Designing a minibinder for a Bartonella ASCH domain-containing protein

Target sequence: MVAYSFQNQFASSVANGLKRQTTRPIRKNRHAKIGDKLQLFTGLRTKECRKLLTKEPICTAVDAIEIHLSDCTHAKIERIVVNGRELLDDEVEAFAKADGFLGSATQAPSEEMAAFFHHFYGSGVFRGRVIHW

Starting binder: HELTDEEFDALFARYAGNPDRLARLARRVRRDFERALDEGEDNEAVVQRFGERMLRIYRAARAQGGDTSVFEDIAYEIFDVEGMSEAEAEELLQ

The predicted pose of the binder on its target:
């Protein structure tokens, strides 16, 4: 059984079933495998810790991912590569939405995703795993 | 250049009350960690040094009631270099 904690902005989407994947940095030993039960929290190890799903979901896939972020002041996703395949532009938007970046009147899903990853990881190439449920 | 202990302590003291600045500091710590590994530094020394820095950042963010999930993920990246057990990692993150 593997636990993942989520930023508060994703909690409602996880709880209501709209978000069924998470993108995390590479871990050699600590990501879920297909068939593992997942514990999904917000505020893990805090007084506000809350389990997001009453029934623990099962990991259905684990993909390798690269996210290529521009060096620009306003971060932009230049491309996403999943299991060695570069996503098309519409697929990048769909991926960002699936990852919980819903977009707004002023920002596309991929623009929200770019800002998030730049804020925490900086520009360049992010390498990680997409854990699905 | 990697942050010295004195430089890290000074930045941490200035940033501990500000989640966005803690994220910036965590980003720098992660970059320094990756560089140290690429330069072939001893794994145990890398984990001890950068693990301690990330735990301080994580605990400061937690004490403010802020979101800690990304700092936890970075801490796990560091802990995995030495294959730290799940029980040991959980104890450190408590």
């Amino acid at each position: 059984m593997v636990a993942y904690s989520f930023q508060n902005q994703f909690a409602s989407s996880v709880a209501n079933g709209l978000k069924r994947q998470t993108t995390r940095p590479i871990r050699k030993n600590r990501h879920a495998k297909i068939g593992d039960k997942l514990q999904l929290f917000t505020g893990l190890r805090t007084k506000e810790c809350r389990k997001l799903l009453t029934k623990e979901p099962i990991c259905t896939a684990v993909d390798a991912i690269e996210i290529h972020l521009s060096d620009c002041t306003h971060a932009k996703i230049e491309r996403i590569v999943v299991n060695g395949r570069e996503l098309l532009d519409d697929e990048v938007e769909a991926f960002a939405k699936a990852d919980g970046f819903l977009g707004s009147a002023t920002q596309a899903p991929s623009e929200e995703m770019a800002a998030f990853f730049h804020h925490f990881y900086g520009s360049g190439v992010f390498r990680g795993r997409v854990i699905h449920w | 250049h990697e942050l010295t202990d004195e430089e890290f302590d000074a930045l941490f003291a200035r940033y501990a009350g500000n989640p966005d600045r803690l994220a910036r500091l965590a980003r720098r710590v992660r970059r320094d960690f990756e560089r140290a590994l690429d330069e072939g530094e001893d794994n145990e020394a890398v984990v001890q040094r950068f693990g301690e820095r990330m735990l301080r950042i994580y605990r400061a963010a937690r004490a403010q009631g802020g979101d800690t999930s990304v700092f936890e993920d970075i801490a796990y990246e560091i802990f995995d270099v030495e294959g730290m057990s799940e029980a040991e990692a959980e104890e450190l993150l408590q």

All structures and binding outcomes here are computed predictions, not measurements.

1. Problem: Binder Arg30, in helix 2, rests against target Tyr121. If Arg30→Tyr is made, does predicted binding suffer? Solution: Yes, severely. No reliable complex emerges, perhaps because a rigid ring fits less well than arginine's flexible chain. The starting binder remains the running best.

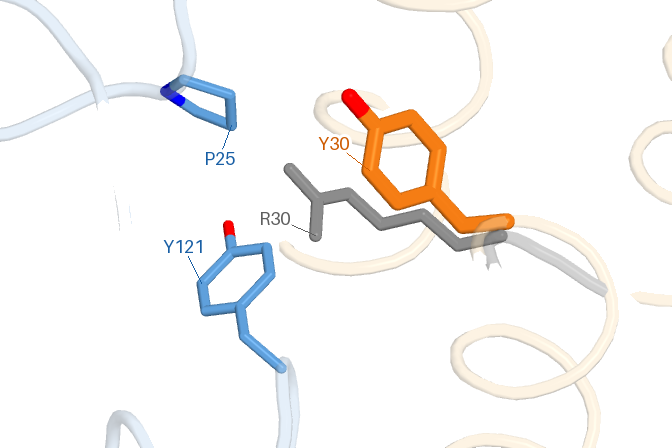
Arg30→Tyr, overlaid on the earlier pose near target Pro25 and Tyr121, with the old side chain gray, the new one orange and target residues blue. Only one of the repeated predictions is pictured each time, with dashes for its possible hydrogen bonds; some don't hold up in repeat predictions, and the text doesn't count them.

2. Problem: Binder Glu77, in helix 4, lies against target Pro25. Does Glu77→Gln make a weaker binder? Solution: Yes, a far weaker one is predicted, with no settled binding mode. Glutamine keeps the size but drops the negative charge, which may matter beside the target's nearby arginines.

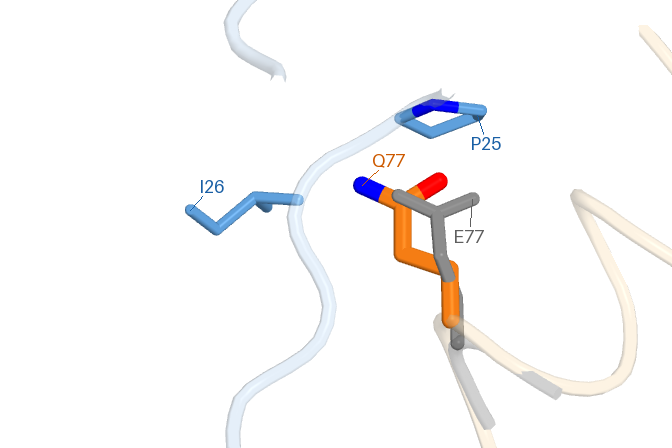
Glu77→Gln with target Pro25 and Ile26.

3. Problem: Binder Ser69, in helix 4, touches target Ser5 and Phe6 and hydrogen-bonds to the Gln7 backbone. Assess whether Ser69→Thr gains or loses affinity. Solution: It likely loses a great deal, and its placement becomes uncertain. The hydroxyl survives, so the added methyl may crowd a tight site.

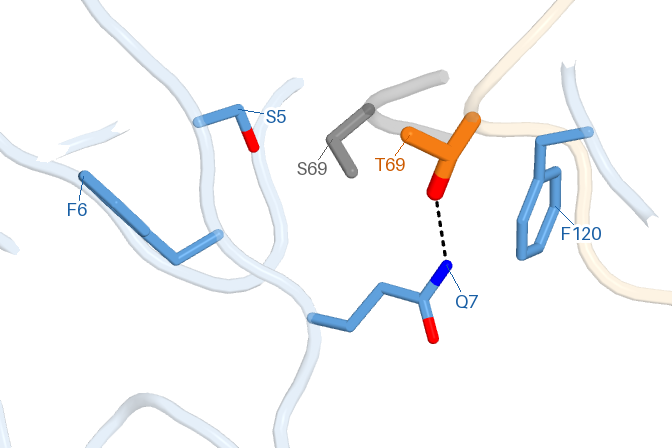
Ser69→Thr with target Ser5, Phe6, Gln7 and Phe120.

4. Problem: Binder Tyr76, in helix 4, leans on target Arg27 and Arg30 and hydrogen-bonds to Arg45. With Tyr76→Phe, does predicted binding suffer? Solution: Yes, greatly, and no convincing complex forms. Phenylalanine keeps the bulky ring without the hydroxyl that may help it fit among polar neighbours.

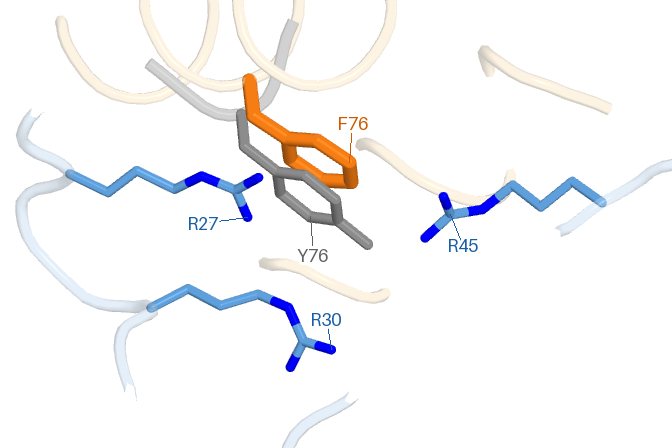
Tyr76→Phe with target Arg27, Arg30 and Arg45.

5. Problem: Binder Val81, in helix 4, makes no lasting target contact. Does Val81→Glu weaken binding? Solution: Yes, sharply in the prediction, which finds no dependable arrangement. The contacts do not explain this, though a charge may disturb the binder's own packing.

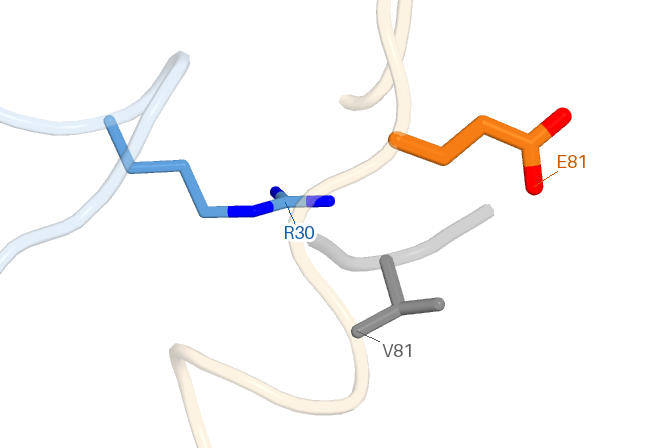
Val81→Glu, overlaid on the earlier pose near target Arg30.

6. Problem: Binder Glu77 sits against target Pro25. Is Glu77→Arg likely to gain or lose affinity? Solution: It likely loses heavily, leaving the docking unresolved. Like glutamine, arginine removes the acid, and it may also repel the target's positive residues.

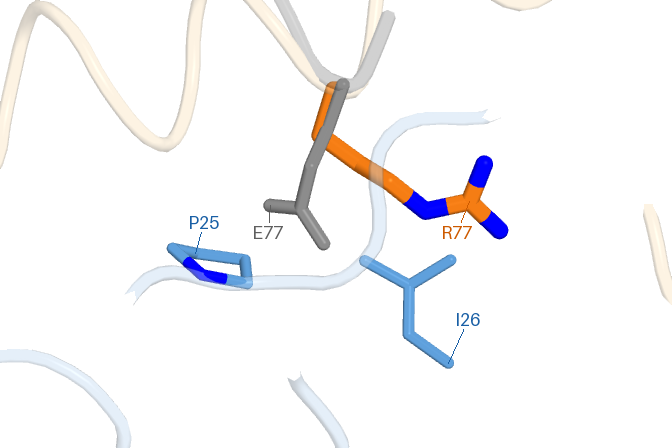
Glu77→Arg, overlaid on the earlier pose near target Pro25 and Ile26.

7. Problem: Binder Val70, in helix 4, nestles against target Phe116, Phe120 and Tyr121. If Val70→Pro is made, does predicted binding suffer? Solution: Yes, badly, with no trustworthy complex. Proline lacks a backbone NH and may distort the helix where it meets this aromatic patch.

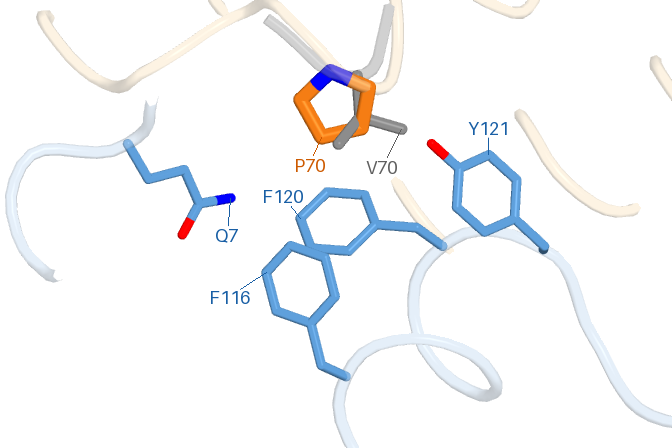
Val70→Pro with target Gln7, Phe116, Phe120 and Tyr121.

8. Problem: Binder Phe71, in helix 4, has no consistent target contact. Does Phe71→Tyr make a weaker binder? Solution: No, a much stronger one is predicted. Tyr71 meets target Phe120, and its extra reach plausibly extends coverage of the aromatic patch. This design becomes the running best.

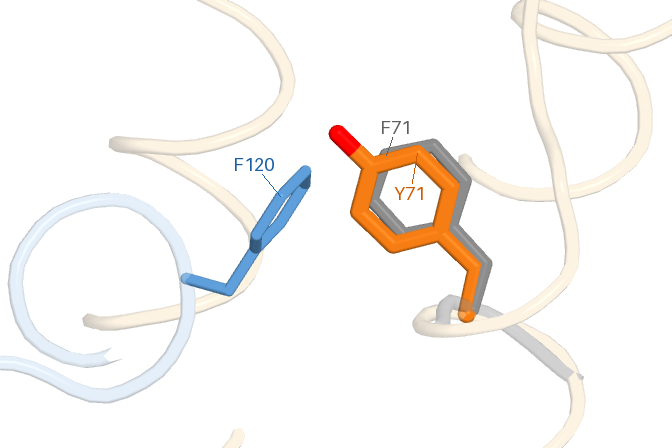
Phe71→Tyr with target Phe120.

9. Problem: Binder Arg31, in helix 2, does not regularly touch the target. Assess whether Arg31→Gln gains or loses affinity against the running best. Solution: It likely loses affinity. Gln31 grazes target Gly122, and binder Arg27 gains contact with that glycine too. Neither explains the decline, and Arg31 stays.

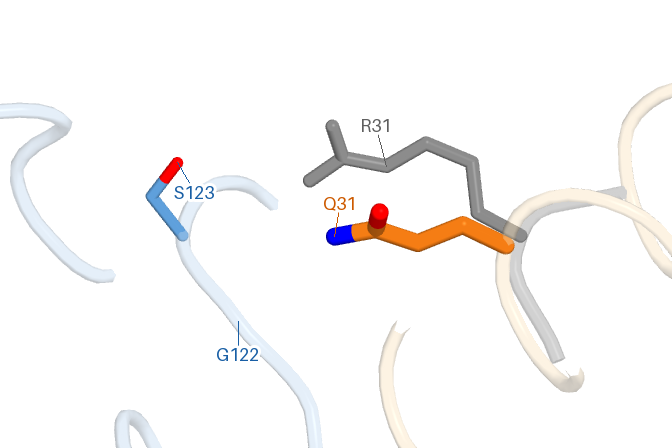
Arg31→Gln with target Gly122 and Ser123.

10. Problem: In the running best, binder Glu77 still contacts target Pro25. With Glu77→Gln, does predicted binding suffer? Solution: Yes, greatly. Gln77 hydrogen-bonds to the target's Ile26 backbone, but this apparently cannot replace the negative charge.

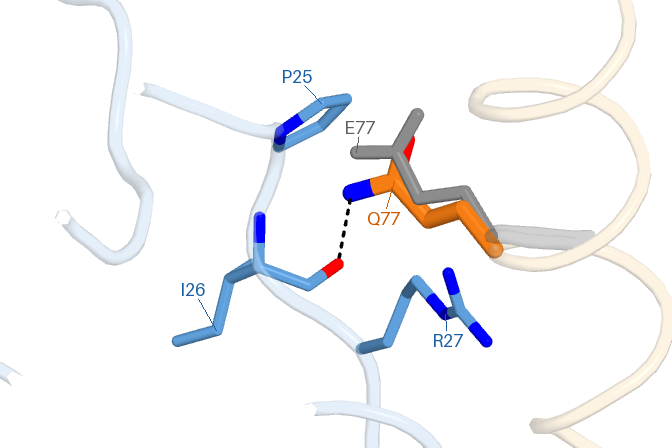
Glu77→Gln with target Pro25, Ile26 and Arg27.

11. Problem: Binder Val81 now brushes target Lys28. Does Val81→Glu weaken binding? Solution: Yes, the predicted binding is weaker. Glu81 forms a salt bridge with Lys28, and the binder's Met84 backbone gains a hydrogen bond to target Asn29. An exposed ion pair may be worth less than valine's packing within the binder.

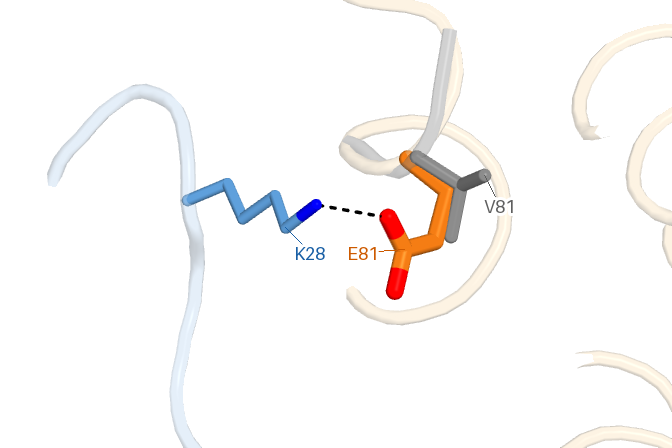
Val81→Glu with target Lys28.

12. Problem: Binder Glu82, in helix 4, has no stable target contact. Is Glu82→Gln likely to gain or lose affinity? Solution: Likely neither; affinity probably holds. Gln82 also stays clear, although binder Arg27 picks up target Gly122. This charge seems dispensable, but the substitution is not carried forward.

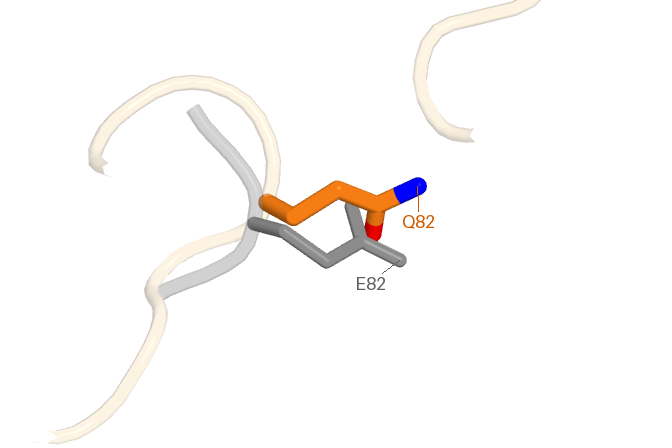
Glu82→Gln, with no target residue close enough to draw.

13. Problem: Binder Gln64, in helix 3, makes no persistent target contact. If Gln64→Leu is made, does predicted binding suffer? Solution: Yes. Leu64 does not engage the target either, while binder Arg62 loses contact with target Thr46, suggesting an indirect shift in the helix.

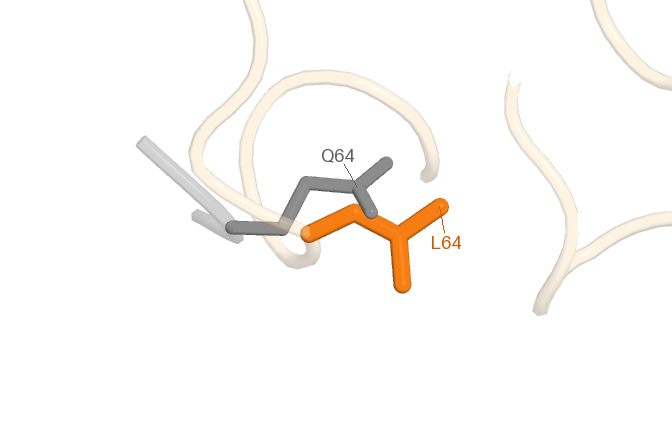
Gln64→Leu, with no target residue close enough to draw.

14. Problem: In the running best, binder Ser69 fits against target Ser5 and Phe6. Does Ser69→Thr make a weaker binder? Solution: Yes, a far weaker one by prediction. Thr69 keeps Ser5 but loses Phe6, again suggesting too little room for a branched side chain.

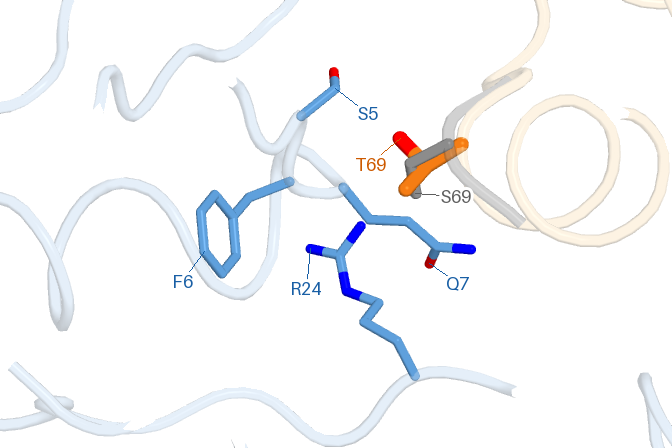
Ser69→Thr with target Ser5, Phe6, Gln7 and Arg24.

15. Problem: Binder Tyr76 now lies against target Arg27 and Arg30. Assess whether Tyr76→Leu gains or loses affinity. Solution: It likely gains affinity. Leu76 retains only Arg27, while binder Asp80 adds a hydrogen bond to the target's Asn29 backbone. A smaller side chain may let the helix settle closer, which phenylalanine would not allow, although that substitution was made without Tyr71. This design, carrying Tyr71 and Leu76, becomes the running best.

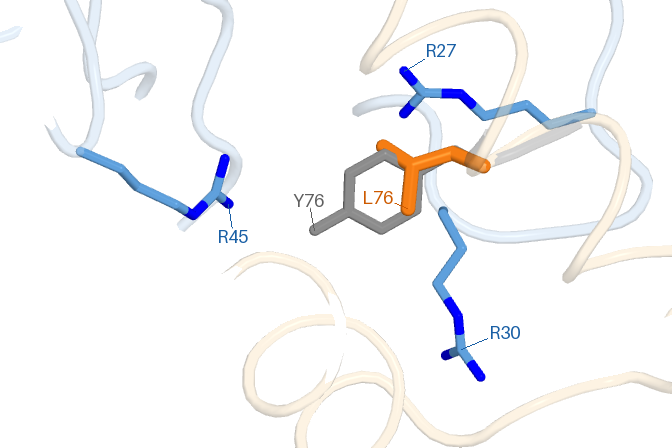
Tyr76→Leu with target Arg27, Arg30 and Arg45.

16. Problem: Binder Glu77 now only skims target Pro25 and Ile26. With Glu77→Gln, does predicted binding suffer? Solution: Yes, greatly. Gln77 skims those residues and target Arg27. Binder Arg30 gains a hydrogen bond to the target's Tyr121 backbone, while binder Tyr58 loses one to target Arg45. With so little direct contact, the acid probably acts through longer-range attraction.

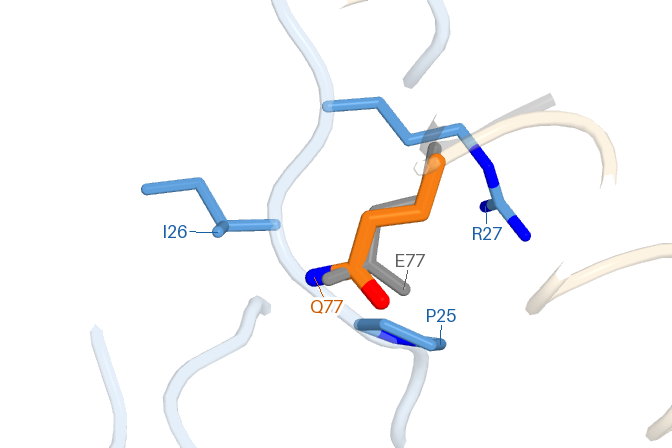
Glu77→Gln with target Pro25, Ile26 and Arg27.

17. Problem: In the running best, binder Val81 lightly touches target Lys28. Does Val81→Glu weaken binding? Solution: Yes, a steep drop is predicted, and no credible complex remains. Glutamate fares worse in each background, consistent with a structural role for valine.

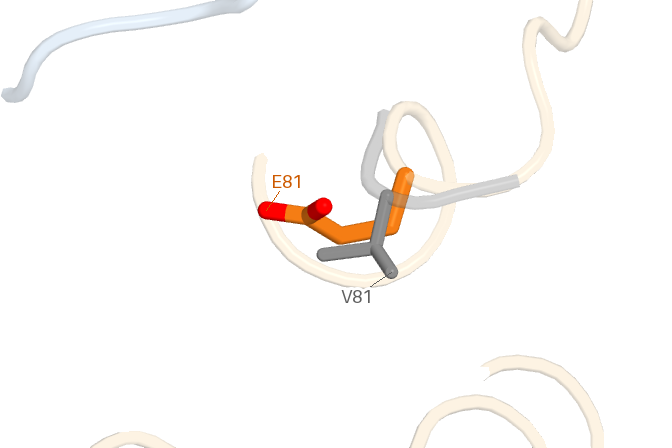
Val81→Glu, overlaid on the earlier pose, with no target residue close enough to draw.

18. Problem: Binder Asp73, in helix 4, presses against target Arg24 and Pro25 and forms salt bridges with Arg24 and Arg27. Is Asp73→Pro likely to gain or lose affinity? Solution: It likely loses a great deal, with no well-defined complex. Proline cannot form those bridges and may kink the helix; either could be responsible.

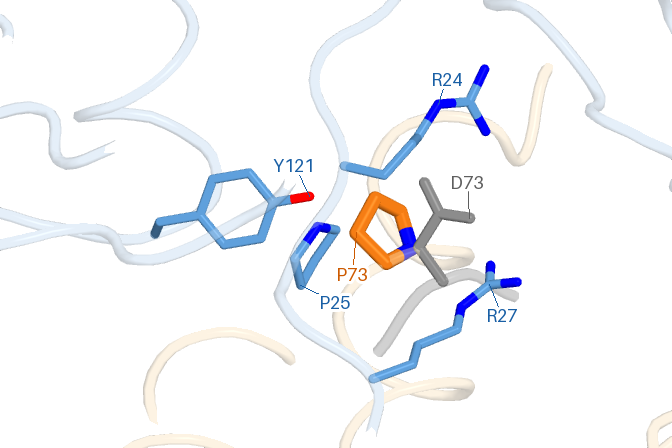
Asp73→Pro, overlaid on the earlier pose near target Arg24, Pro25, Arg27 and Tyr121.

The best design overall is design 15, combining Phe71→Tyr and Tyr76→Leu. It is predicted to bind far better than the starting binder, with a confidently modelled interface.

Final binder: HELTDEEFDALFARYAGNPDRLARLARRVRRDFERALDEGEDNEAVVQRFGERMLRIYRAARAQGGDTSVYEDIALEIFDVEGMSEAEAEELLQ

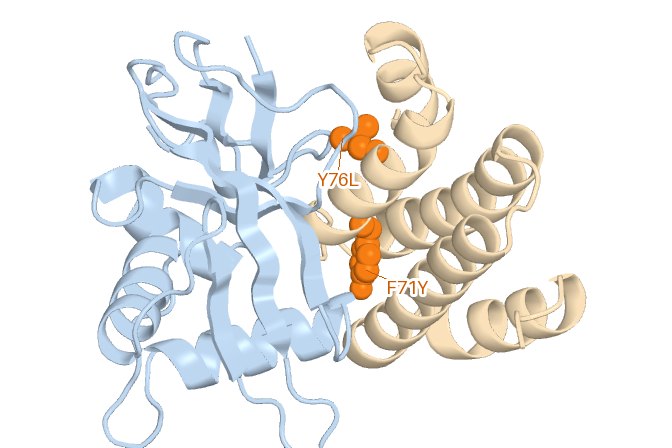
The final complex, with the target pale blue, the binder pale orange and the substituted side chains as orange spheres.

The predictions favor a binder that serves both an aromatic patch and a positively charged surface, mainly through helix 4. Binder Val70, Tyr71 and Ile74 cover target Phe120 and Tyr121, helped by Ala23, Arg27 and Arg30 from helix 2. Tyrosine is preferred to phenylalanine at binder position 71, and a small serine suits position 69, against target Ser5 to Gln7.

The charged surface favors acids. Binder Asp73 pairs with target Arg24 and Arg27, binder Glu72 and Glu90 pair with target Arg45, and binder Glu77 appears important despite its sparse contacts. A compact leucine at position 76 suits the final design, where binder Asp80 hydrogen-bonds to the target backbone at Lys28 and Asn29.

Within the binder, the predictions argue against proline at 70 or 73, threonine at 69, tyrosine at 30, phenylalanine at 76, loss of the acid at 77 and glutamate at 81. They also favor keeping Arg31 and Gln64, although neither steadily touches the target. An added hydrogen bond or salt bridge does not by itself ensure better predicted binding.